User: The target is the endoribonuclease MazF from Staphylococcaceae: MVNQYDVIKVNLNPVKGNEKGKYRPCVVVSDTDFNNKVNIVWVLPVTSREKRYPTDVIIETMDNNIHGVVDCSQMRALDLGSHSYKLEDKLQQSCKTKVIERIKAILSI

The starting nanobody is: EVQLVESGGGVVQPGGSLRLSCVASRIDYDDSAIAWYRQTPGNQRDWLATITSEGGKRYADSVKGRFTVSRDNAKNTVYLQMNSLRPEDTALYYCRDQWNDYWGQGTLVTVSS

What is the site like?

Expert: It combines MazF strand residues, including Lys9, Arg24, Pro25, Lys86 and Glu88, with loops spanning Ser48 to Arg52 and Asn64 to Gly68. The starting nanobody has no reliable pose on it. Every structure and outcome here is a computed prediction, with no binding measurements behind it. Numbering is sequential along each chain, and each variant is compared with the reference, the best design so far.

User: What happens if the nanobody changes aspartate 31 to asparagine and arginine 96 to lysine?

Expert: Predicted binding is weaker. CDR1 loses a negative charge and CDR3 gets a shorter basic side chain, but neither design docks convincingly, so contacts offer no explanation.

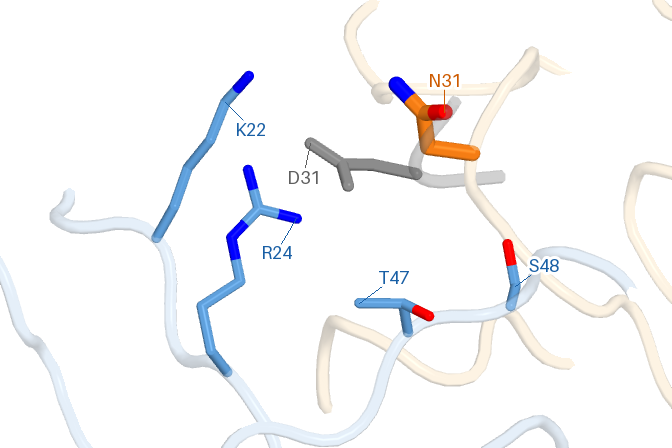
Aspartate 31 to asparagine near target Lys22, Arg24 and Ser48, with the old side chain gray, the new one orange and target residues blue. Dashes in these pictures mark polar contacts in a single prediction; some don't hold up in repeat predictions, and the text doesn't count them.

User: And aspartate 31 to serine with glycine 56 to serine?

Expert: This variant underperforms in silico. It removes the same charge and restricts the CDR2 backbone, and its placement remains uncertain.

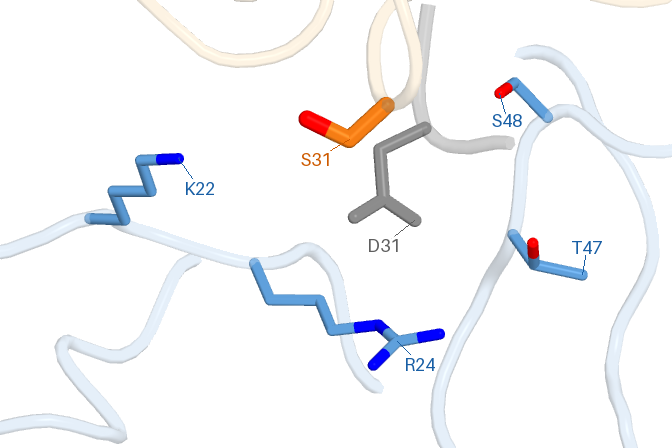
Aspartate 31 to serine, with target Lys22, Arg24 and Ser48.

User: How about serine 32 to glycine, glutamate 54 to glutamine and aspartate 101 to glutamate?

Expert: Together they weaken predicted binding. All three CDRs change at once, and with no trustworthy pose, none can be singled out.

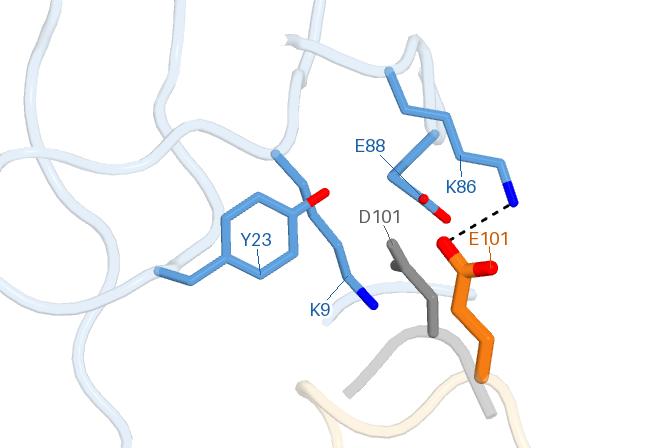
Aspartate 101 to glutamate, with target Lys9, Tyr23, Lys86 and Glu88.

User: What about just glutamate 54 to aspartate?

Expert: Predicted binding is about the same, so the reference stays. A pose does emerge, with the shorter CDR2 acid resting against target Arg49 and Glu50 and hydrogen bonding to the Glu50 backbone. Repulsion from that glutamate's side chain may offset the benefit.

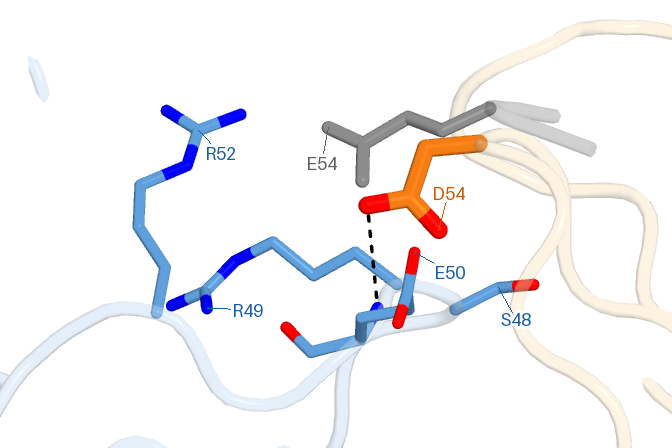
Glutamate 54 to aspartate, with target Arg49, Glu50 and Arg52.

User: Take aspartate 31 to glutamate, threonine 52 to tyrosine and glutamine 98 to aspartate.

Expert: The trio underperforms in silico. It adds bulk to CDR2 and a short acid to CDR3 while lengthening the CDR1 acid, but yields no dependable contacts to interpret.

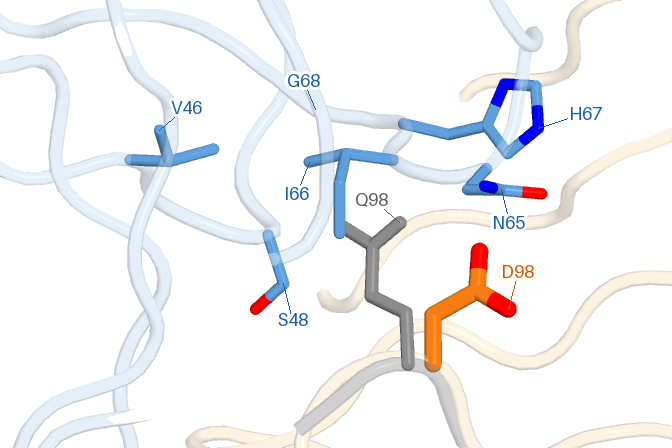
Glutamine 98 to aspartate, with target Asn65, Ile66 and His67.

User: Glutamine 98 to leucine, by itself?

Expert: Predicted binding weakens. Leucine cannot form side-chain hydrogen bonds, so this CDR3 position may prefer a polar group, though no firm pose backs that up.

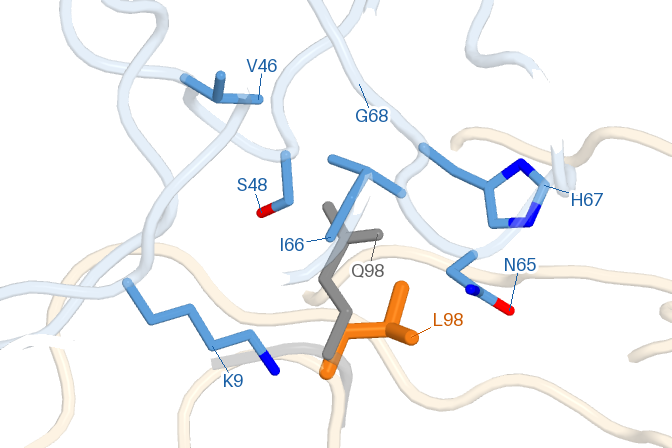
Glutamine 98 to leucine, with target Lys9, Ile66 and His67.

User: And aspartate 30 to leucine?

Expert: It also underperforms in silico. A CDR1 charge gives way to a hydrophobic group, and the docking is too uncertain to say why that hurts.

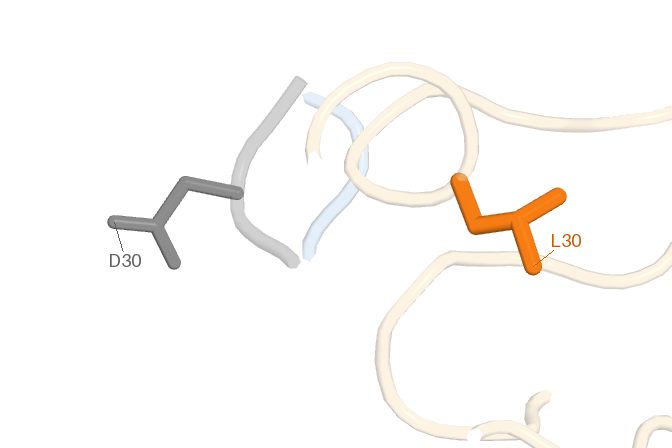
Aspartate 30 to leucine, with the old binder laid onto the new pose and no target residue close enough to draw.

User: What does threonine 52 to lysine with tryptophan 99 to leucine do?

Expert: The pair gives weaker predicted binding. CDR2 gains a positive charge and CDR3 loses a large aromatic ring. The pose is unresolved, and either could be responsible.

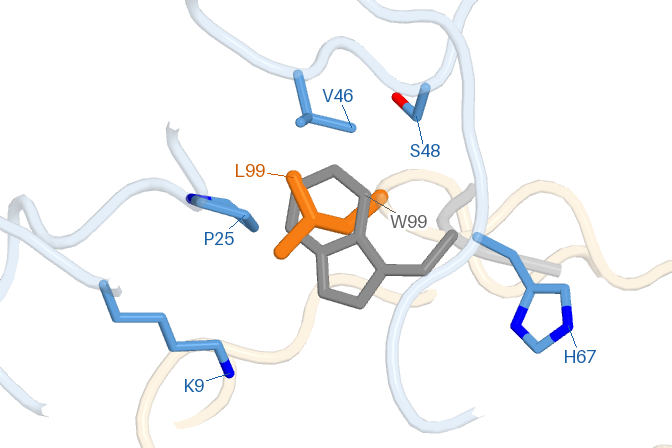
Tryptophan 99 to leucine, with the old binder laid onto the new pose, near target Lys9, Pro25 and Val46.

User: Consider aspartate 31 to glycine, glycine 56 to valine and arginine 58 to aspartate.

Expert: This variant underperforms in silico, again without a credible pose. Every replacement of the nanobody's Asp31 so far has fared worse, but always alongside other substitutions.

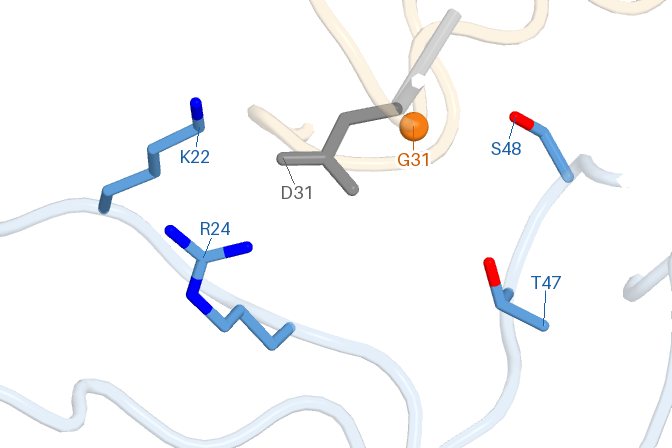
Aspartate 31 to glycine, with target Lys22, Arg24 and Ser48.

User: What if glutamate 54 to aspartate joins glutamine 98 to glutamate and asparagine 100 to aspartate?

Expert: Predicted binding is stronger, and this becomes the reference, now with a defined pose. The nanobody's Asp54 lies against target Arg49, hydrogen bonds to the Glu50 backbone and forms a salt bridge with Arg52. Its Glu98 packs against target Ile66 and His67, hydrogen bonds to both the backbone and side chain of His67, and reaches Lys9 through its own backbone. Its Asp100 only grazes target Tyr23.

Acids plausibly suit this lysine- and arginine-rich surface. Since Asp54 alone changes little, the gain probably needs at least one of the CDR3 substitutions.

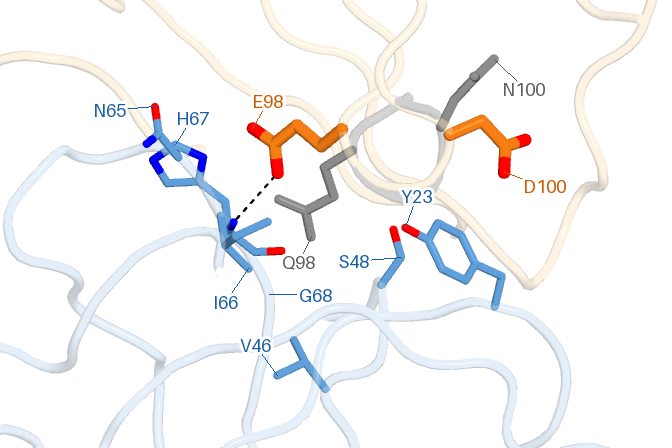
Glutamine 98 to glutamate and asparagine 100 to aspartate, with target Tyr23, Ile66 and His67.

User: From there, threonine 52 to arginine and aspartate 101 to tyrosine?

Expert: Predicted binding is far weaker, and the pose becomes unreliable. In the reference, the nanobody's Thr52 sits against target Ser48 and Arg49, where another arginine could be repelled. Its Asp101, although close to target Glu88, forms a salt bridge with Lys86 that tyrosine cannot make. Either substitution could account for the drop.

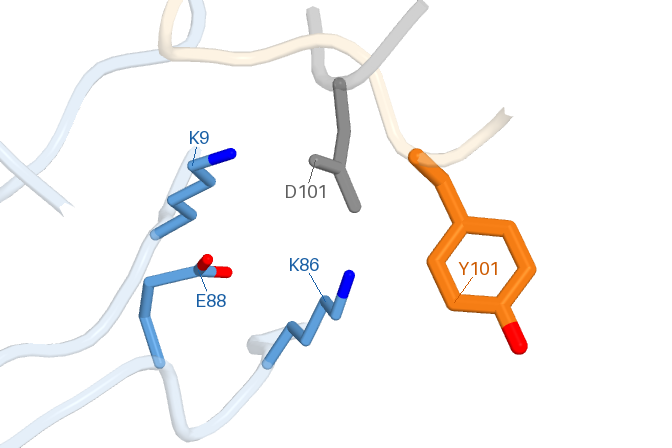
Aspartate 101 to tyrosine, with the variant laid onto the earlier design's pose, near target Lys9, Lys86 and Glu88.

User: How does glycine 56 to histidine with arginine 96 to lysine fare?

Expert: It underperforms badly in silico and no longer docks clearly. The nanobody's Gly56 only brushes target Glu50. Its Arg96, despite the nearby positive charge of target Lys9, forms a salt bridge with Glu88 and a hydrogen bond to the Asn65 backbone. Lysine may be unable to span both partners, or histidine may disturb the CDR2 turn.

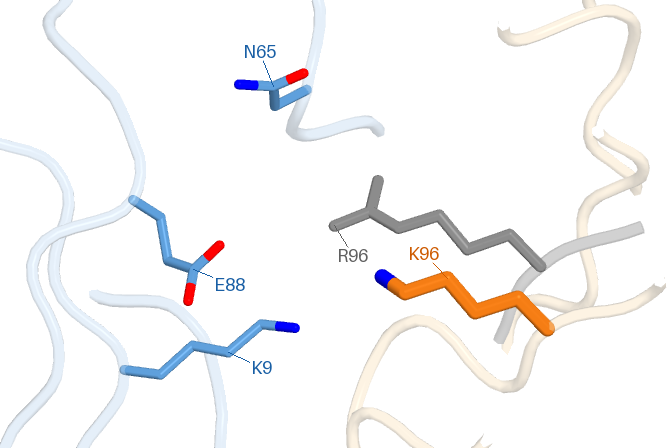
Arginine 96 to lysine, with target Lys9, Asn65 and Glu88.

User: And aspartate 28 to glutamate, threonine 50 to glutamate and arginine 96 to leucine?

Expert: Predicted binding falls sharply, leaving no settled pose. Three anchors change together: the nanobody's Asp28 pairs with target Lys22, its Thr50 packs against and hydrogen bonds to His67, and its Arg96 links Asn65 and Glu88. Leucine cannot supply those polar links, and the longer acids may fit poorly, but the effects cannot be separated.

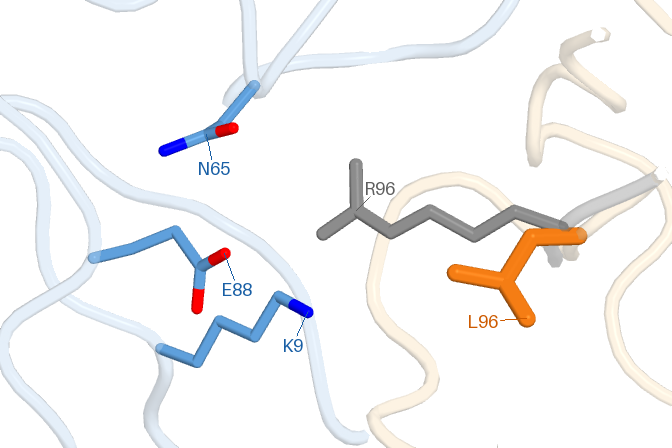
Arginine 96 to leucine, with the variant laid onto the earlier design's pose, near target Lys9, Asn65 and Glu88.

User: What about serine 53 to alanine with tryptophan 99 to histidine?

Expert: This pair outperforms the reference in silico and replaces it. Ala53 keeps the backbone hydrogen bonds to target Ser48, trading the serine hydroxyl's bond for packing. Tryptophan touches target Arg24, Pro25, Val46, Thr47 and Ser48, whereas His99 packs only against Pro25 and retains the backbone bond to Lys9.

Elsewhere, the nanobody's framework Tyr37 gains a hydrogen bond to target Asn65, and its Asp101 gains a salt bridge with Lys9. The smaller ring may let the nanobody settle better, though neither substitution is tested alone.

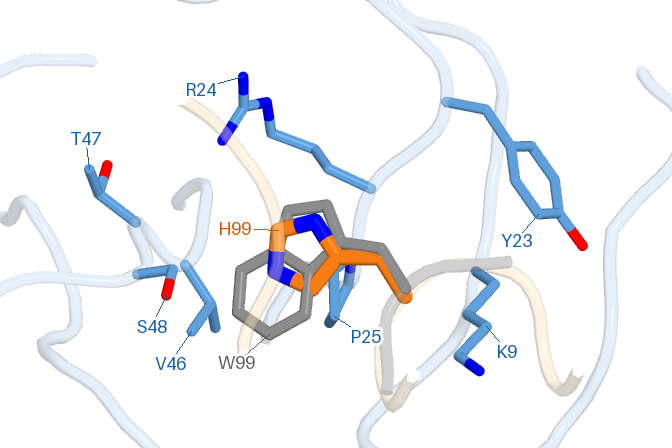
Tryptophan 99 to histidine, with target Lys9, Arg24, Pro25, Val46 and Ser48.

User: What happens on returning glutamate 98 to glutamine?

Expert: Predicted binding is weaker, so Glu98 stays. Glutamine keeps the links to target Lys9, Ile66 and the His67 backbone and adds contact with Pro25, but it stops packing against His67 and bonding to its side chain.

The nanobody's Asp31, Ala33 and Asp100 gain contacts, while its Tyr37, Ala53 and Arg58 each lose one, with target Asn65, Ser48 and His67 respectively. The carboxylate seems to help hold the interface around that histidine.

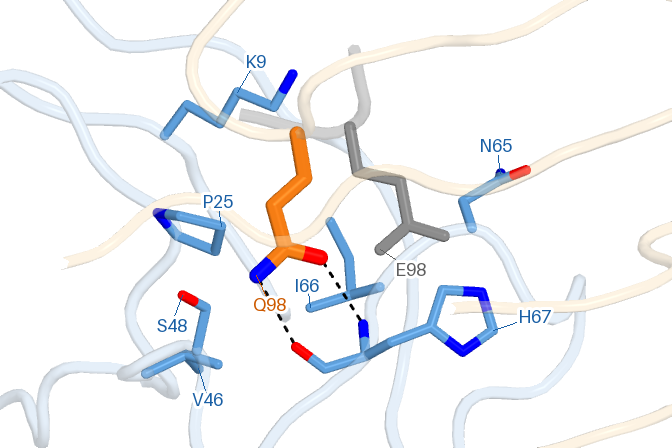
Glutamate 98 to glutamine, with target Lys9, Pro25, Ile66 and His67.

User: And threonine 52 to leucine?

Expert: It outperforms the reference in silico by a wide margin and is carried forward. Where threonine lies against target Ser48 and Arg49, leucine contacts Arg49, His67 and Gly68, bridging the two loops. Filling that space with an uncharged, hydrophobic side chain probably outweighs the loss of the backbone bond from the nanobody's His99 to target Lys9.

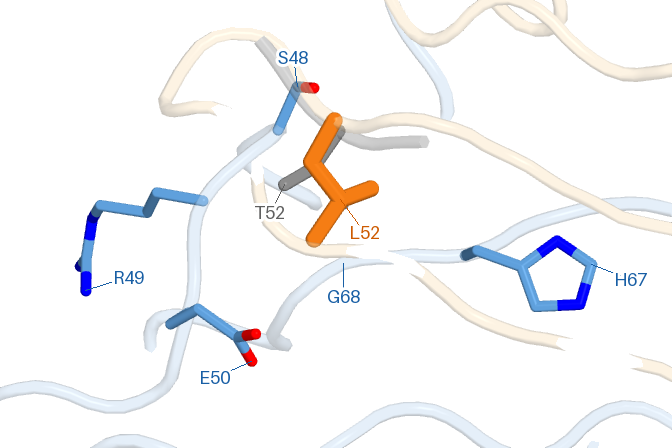
Threonine 52 to leucine, with target Ser48, Arg49, His67 and Gly68.

User: Which design comes out best overall?

Expert: That last variant, which carries Leu52, Ala53, Asp54, Glu98, His99 and Asp100. Its predicted binding is far stronger than the starting nanobody's, and its interface is modelled with confidence.

Its sequence is: EVQLVESGGGVVQPGGSLRLSCVASRIDYDDSAIAWYRQTPGNQRDWLATILADGGKRYADSVKGRFTVSRDNAKNTVYLQMNSLRPEDTALYYCRDEHDDYWGQGTLVTVSS

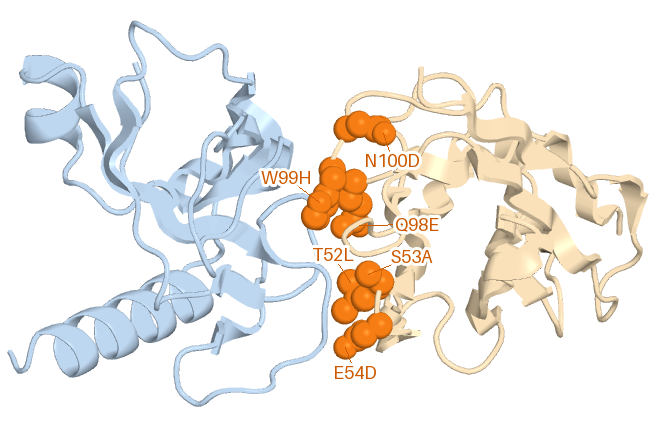
The final complex, with the target pale blue, the binder pale orange and side chains that differ from the start as orange spheres.

User: So what does this target want from a binder?

Expert: The predictions favor surrounding target His67. The clearest evidence supports a medium-sized hydrophobic residue at nanobody position 52 and glutamate at 98, with the nanobody's Trp47, Thr50 and Arg58 also packing there.

Around that center, they favor complementary charges. The nanobody's Asp28, Asp31 and Asp54 pair with target Lys22, Arg24 and Arg52 respectively, and its Asp101 with Lys9 and Lys86. Its Arg58 and Arg96 meet target Glu50 and Glu88. A small residue at nanobody position 53, whose backbone bonds to target Ser48, and histidine at 99, against target Pro25, are favored as a pair.

The predictions argue against leucine at nanobody positions 30 and 98. Lysine, arginine or tyrosine at 52 and replacement of Asp31, Arg96 or Asp101 also look best avoided, though that evidence comes only from combined substitutions.